# Mutating a minibinder against a DUF4019 domain-containing protein

The target was a DUF4019 domain-containing protein from Burkholderiaceae.

Target sequence: MKKRWGAFALMSIAVVSYAQPAPSLTREQQAGLDKQDHDIAQMADVIVKMIDQNKTGEVWDAGSAVAKKVITREDFVNKVTHDRAALGTAAMRMPMGVKHLHFDGTGNMPAGWFMSVSFDTQFSQARQSAREVVTFVLDPDRVWRFAGYSVR

Starting binder: MTIEELKKILEEWPFDEFEVLVKIEGEPYLYVVKVSKNDLDGLEKLEEYAKEKGKKFRIIAVTPDPDFFDFFSDDDDDFFFFFFFNNNNR

A model of the two together, with the target as the first chain:
Amino acid sequence: MKKRWGAFALMSIAVVSYAQPAPSLTREQQAGLDKQDHDIAQMADVIVKMIDQNKTGEVWDAGSAVAKKVITREDFVNKVTHDRAALGTAAMRMPMGVKHLHFDGTGNMPAGWFMSVSFDTQFSQARQSAREVVTFVLDPDRVWRFAGYSVR
Amino acid sequence: MTIEELKKILEEWPFDEFEVLVKIEGEPYLYVVKVSKNDLDGLEKLEEYAKEKGKKFRIIAVTPDPDFFDFFSDDDDDFFFFFFFNNNNR
Repeated sequence: MKKRWGAFALMSIAVVSYAQPAPSLTREQQAGLDKQDHDIAQMADVIVKMIDQNKTGEVWDAGSAVAKKVITREDFVNKVTHDRAALGTAAMRMPMGVKHLHFDGTGNMPAGWFMSVSFDTQFSQARQSAREVVTFVLDPDRVWRFAGYSVR
Repeated sequence: MTIEELKKILEEWPFDEFEVLVKIEGEPYLYVVKVSKNDLDGLEKLEEYAKEKGKKFRIIAVTPDPDFFDFFSDDDDDFFFFFFFNNNNR
């Protein structure tokens, strides 16, 4: 119901519309950001293909310790298998982009720097496209590692 | 996190504009505030509102990606499902 609170929650405070991006980046900074997004998207593509091949446990094995504290290997495999059971085979997968998040942490969900890759995926047994999201976290050794997968 | 801590986080990104997710203690919803590196007025006003009500103000997430929370917030409880495996699996 109250799923977006920008206008109501701001009590008439609005961020001035930003009609076009101001160039605040050097060409070198922009190229570095594009490469990072590209590399993460490639990693996400590998992960969804491994899940397609029922290598879901291997995905968890390569994941961040952050993810391993949240869910056991068995629970992760069971959840993914359950969520995909009625969907069938991935027939067409359209990448929807890479997003960035800093999260301060809540309860049992750790703080950190995260990136996610979304796909709109047509499964053979589904009437509508499903959305897959692959999440990565920046580990203390400064390596981005698998941190989550969802489909709905 | 606090607004001062947020300023440090924003320095880690070269982007100019952000969406900030705020929890005010005791309220049933979250606030999404659009800000820029050089204009945090919306957050400062929201913090003043919380202070006037005697409620705690906490920034829980920030992203440079426009409409990030809209995409994940079609269902309030689903926001974190897509990142963290969350409790639906149990």

All structures and binding outcomes here were computed predictions, and none was measured experimentally.

## The aromatic contacts and the paired strand

The first candidate put leucine in place of the binder's Ile9, leucine in place of Trp13 and serine in place of Val32. Predicted affinity was far lower. Ile9 and Trp13 had rested against target His102 and Trp113, with Trp13 also reaching Leu101, whereas Val32 had only grazed the target. The mutant could not be placed reliably, perhaps because leucine lacked tryptophan's broad face.

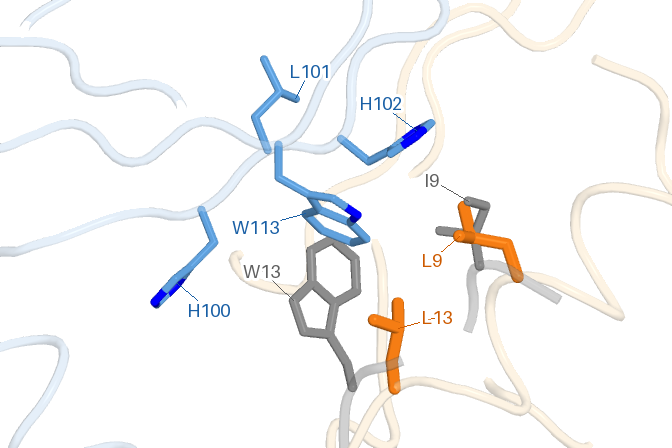
Leucine in place of Ile9 and of Trp13, with old side chains gray, new ones orange, and target His100, Leu101, His102 and Trp113 blue. The close-ups each come from a single predicted structure, whose polar contacts are dashed; the text counts only contacts that most of the models share.

Tyrosine in place of Phe81 left predicted affinity about the same. The phenylalanine had no steady partner, while the tyrosine, in a shifted pose, lay against target Lys79 and hydrogen-bonded to it. The new bond may merely have replaced one to water. The starting design remained the running best.

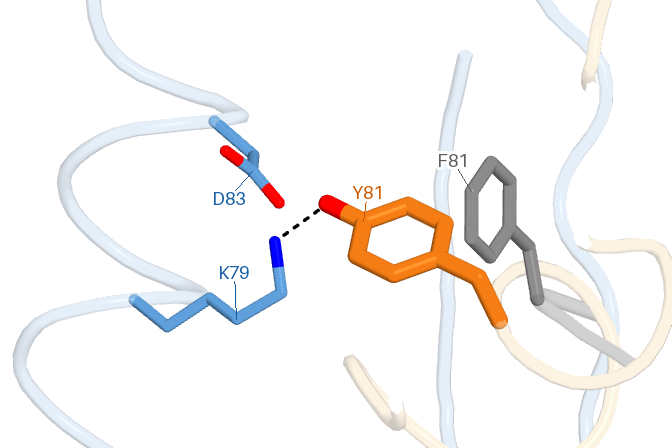
Tyrosine in place of Phe81, with target Lys79 and Asp83.

Glycine in place of Ala61 was expected to reduce affinity. This position lay in the binder's third strand, between residues whose backbones paired with target His102 and Asp104. Alanine had brushed target Leu101, His102 and Phe103, and glycine no longer reached Leu101. Although binder Arg58 gained contact with target Thr106, glycine's flexibility may have loosened the strand.

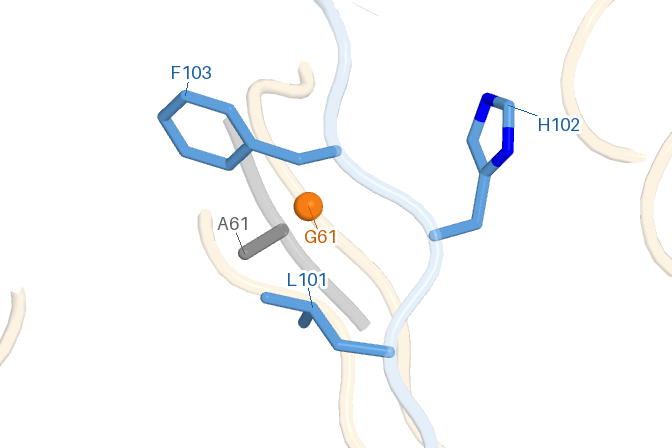
Glycine in place of Ala61, with target Leu101, His102 and Phe103.

Lysine in place of Pro14, glutamine in place of Asp65 and tryptophan in place of Arg90 gave much lower predicted affinity. Pro14 had contacted target Leu25 and Leu33, Asp65 had hydrogen-bonded to target His100, and Arg90 had no lasting contact. No dependable complex emerged. A charge beside the leucines was one plausible cause.

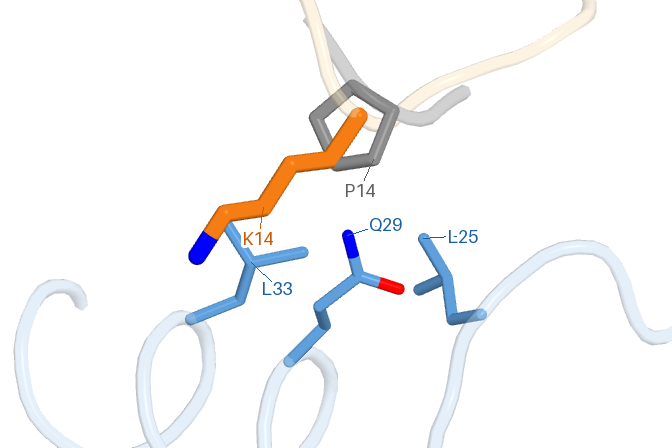
Lysine in place of Pro14, overlaid on the earlier pose, with target Leu25, Gln29 and Leu33.

Methionine in place of Arg58, valine in place of Ala61 and tyrosine in place of Phe85 were expected to reduce affinity greatly. Arg58 had formed a salt bridge with target Asp104, and Phe85 had nestled among target Ala67, Ile71, Phe76, Ala147 and Gly148. The binding mode became uncertain, possibly reflecting the lost charge, a crowded strand or a hydroxyl in nonpolar surroundings.

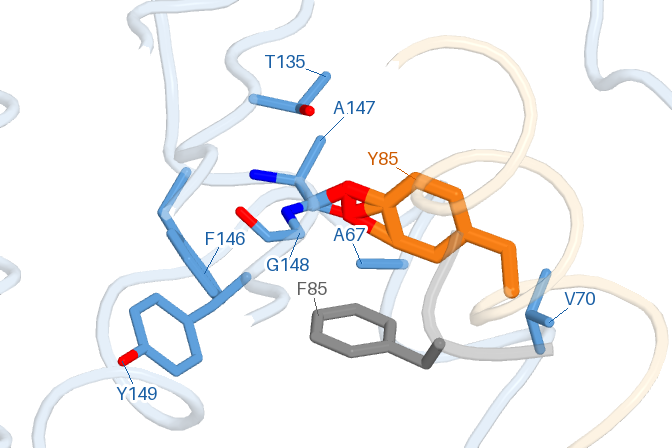
Tyrosine in place of Phe85, with target residues including Ala67, Ala147 and Gly148.

## The loop after the first helix, and the fourth helix

With methionine in place of Phe15, predicted affinity was higher. Both side chains leaned on target Leu33, but the pose shifted: binder Asp65 settled against target His100, and binder Tyr31 left target Ala9. A flexible hydrophobic side chain may have let the loop seat more comfortably than a rigid ring did. This candidate became the running best.

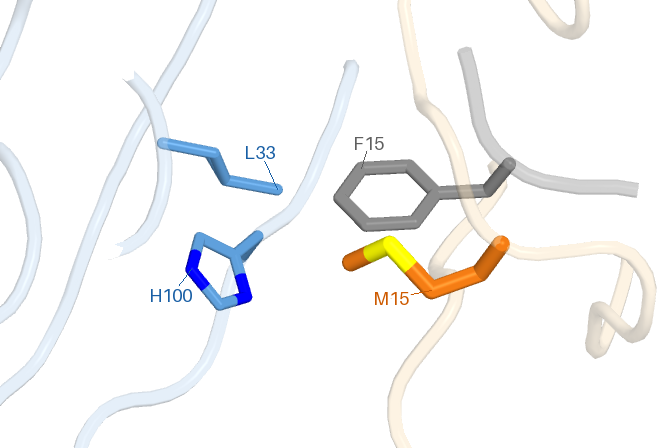
Methionine in place of Phe15, with target Leu33 and His100.

Leucine in place of Arg58, glutamine in place of Ala61 and tyrosine in place of Phe81 lowered predicted affinity sharply. In the running best, Arg58 had paired with target Asp104, Ala61 had skimmed the target strand, and Phe81 had met target Ser150. No credible pose remained. Leucine could not form the salt bridge, and glutamine may have been too large for its site.

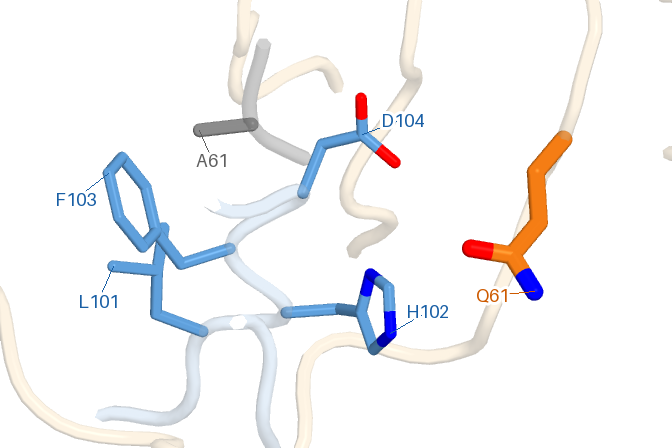
Glutamine in place of Ala61, overlaid on the earlier pose, with target Leu101 through Asp104.

Tyrosine in place of Phe81, tyrosine in place of Phe83 and glycine in place of Asn86 were expected to enhance affinity. As the binder shifted, residue 81 moved from target Ser150 to Val70. Tyr83 kept target Leu101 and Phe114 and added Ser116 and Thr135, a mixed surface that plausibly suited a ring with a polar tip. Residue 86 traded a faint contact with target Lys79 for one with Ser150. No single mutation could be credited, and all three entered the running best.

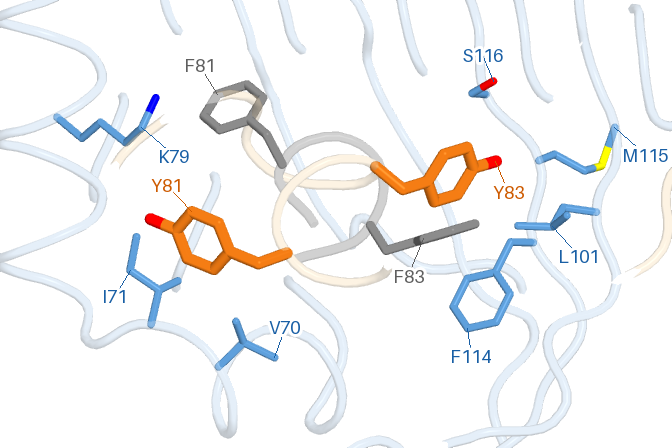
Tyrosine in place of Phe81 and of Phe83, with the old binder overlaid on the new pose near target Val70, Leu101, Phe114 and Ser116.

The next candidate carried threonine in place of Pro14, isoleucine in place of Pro64 and serine in place of Asn87. Its predicted affinity was far lower. Pro14 had lain against target Gln29, Gln30 and Leu33, whereas threonine only grazed Leu25 in an altered pose. Ile64 retained target His100, and Ser87 lost a marginal contact with target Lys79. Removing the prolines may have relaxed loops that had been shaped for binding.

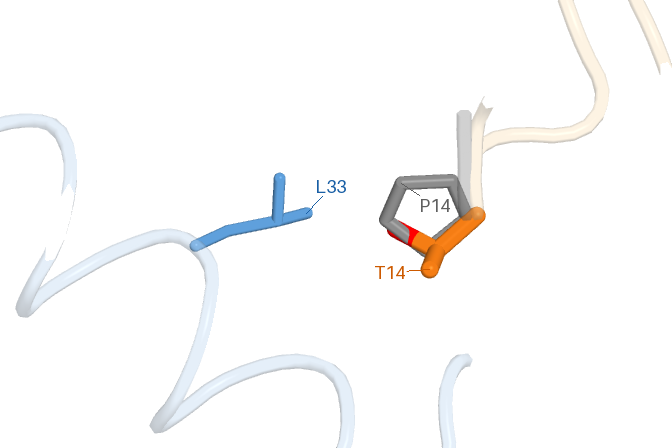
Threonine in place of Pro14, with the old binder overlaid on the new pose near target Leu33.

Serine in place of Trp13, aspartate in place of Pro14 and glutamate in place of Arg58 were expected to reduce affinity severely. The binder had no trustworthy placement. The mutations removed the rings that had met target Trp113 and Leu33 and reversed the charge facing target Asp104, any of which could have contributed.

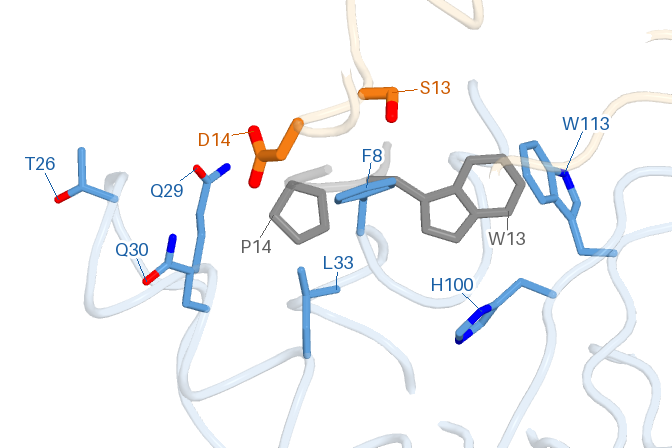
Serine in place of Trp13 and aspartate in place of Pro14, with target residues including Gln29, Leu33 and Trp113.

## The ends of the strand and the flanking helices

With glutamine in place of Arg58, tyrosine in place of Asp65 and histidine in place of Phe85, predicted affinity was much lower. Arg58 and Asp65 had bonded to target Asp104 and His100 at opposite ends of the paired strand, while Phe85 had contacted target Val70, Ile71 and Phe76. Polar histidine probably suited that greasy patch poorly, though no reliable structure was available to show it.

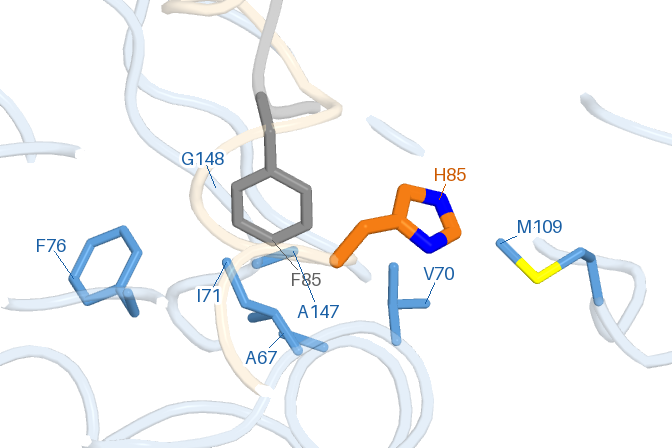
Histidine in place of Phe85, overlaid on the earlier pose, with target residues including Val70, Ile71 and Phe76.

Leucine in place of Arg58, alanine in place of Asp65 and tyrosine in place of Phe80 brought a large drop in predicted affinity. Both ends of the strand lost their hydrogen-bonding side chains, and a hydroxyl was added to a ring that had sat among target Val66, Val70, Phe103, Met109 and Phe114. The pose was unresolved, and these effects could not be separated.

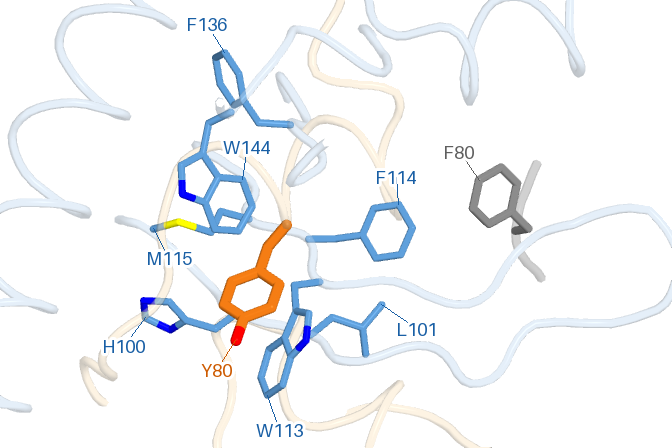
Tyrosine in place of Phe80, overlaid on the earlier pose, with target residues including Leu101, Phe114 and Phe136.

Asparagine in place of Met1, tyrosine in place of Ile9 and aspartate in place of Asn87 were expected to reduce affinity. Tyr9 kept target His102 and Trp113, and Asp87 gained a backbone hydrogen bond with target Lys79. In the shifted pose, however, target Asp104 lost its hydrogen bond with binder residue 1 and its salt bridge with binder Arg58, which may have outweighed the gain.

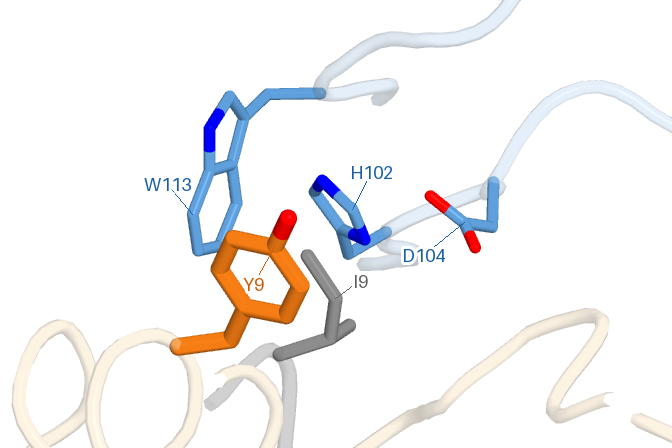
Tyrosine in place of Ile9, with target His102, Asp104 and Trp113.

Lysine in place of Tyr29, arginine in place of Lys45 and glutamate in place of Asp77 gave higher predicted affinity and joined the running best. None of the old residues had steady target contacts, and of the new ones only Glu77 brushed target Thr106, so direct contacts did not explain the result. The pose also moved: binder Phe79 reached target Arg152, and binder Pro14 exchanged target Gln29 and Gln30 for Leu25.

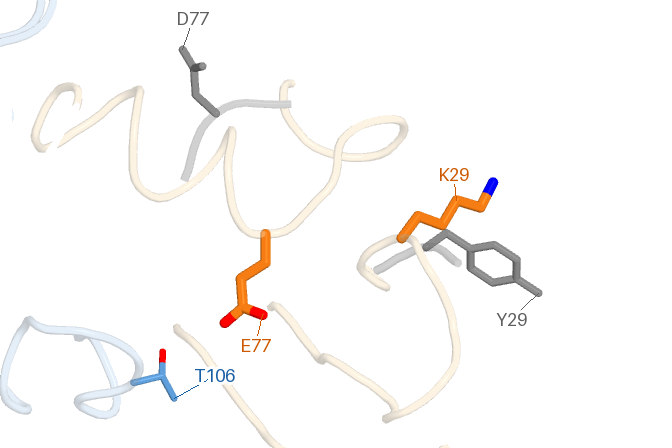
Glutamate in place of Asp77 and lysine in place of Tyr29, with target Thr106 and the old binder overlaid on the new pose.

Glutamine in place of Glu12, glutamine in place of Asp65 and tryptophan in place of Phe68 left predicted affinity essentially unchanged. Gln12 still met target Trp113. Gln65 kept target Lys99 but lost the hydrogen bonds to His100, while Trp68 extended to target Leu101. The larger ring may have offset the loss, or those bonds may have mattered little. These mutations were not kept.

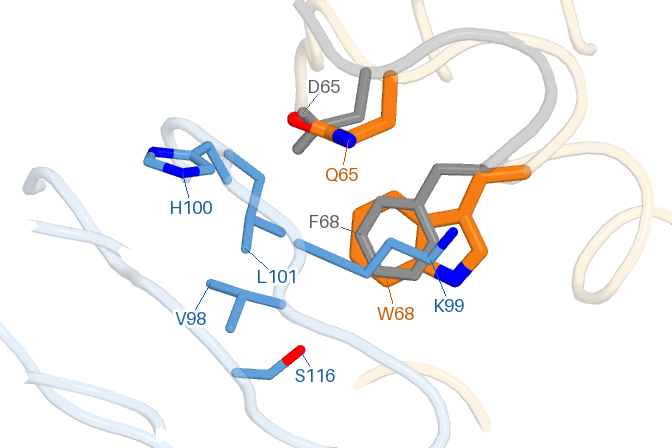
Glutamine in place of Asp65 and tryptophan in place of Phe68, with target residues including Lys99, His100 and Leu101.

## The whole interface

The best design overall, with far higher predicted affinity than the start, carried Met15, Lys29, Arg45, Glu77, Tyr81, Tyr83 and Gly86.

Final binder: MTIEELKKILEEWPMDEFEVLVKIEGEPKLYVVKVSKNDLDGLERLEEYAKEKGKKFRIIAVTPDPDFFDFFSDDDEDFFYFYFFGNNNR

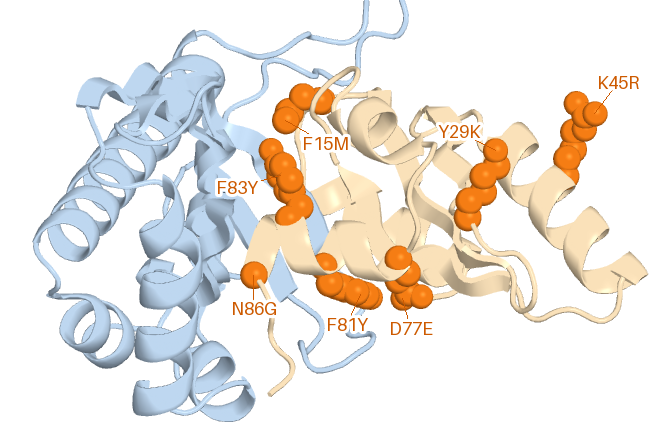
The final complex, with the target pale blue, the binder pale orange and the mutated side chains as orange spheres.

The predictions favored a binder strand paired through Ile60 and Val62 with target Asp104 and His102, with alanine rather than glycine at position 61. Hydrophobic side chains flanked it. Binder Ile9 and Trp13 covered target Trp113, while binder Phe84 and Phe85 covered the sheet around target Phe103 and Thr135. Methionine was preferred to phenylalanine at binder position 15, whereas tyrosines at 81 and 83 were favored as part of a group with Gly86.

The predictions disfavored candidates that shrank binder Trp13, replaced Pro14 or Arg58, or made Phe80 or Phe85 more polar, although each such mutation came with others. Arg58 ended beside target Thr106, so the modelled case for keeping arginine there was stronger than the case for its particular salt bridge.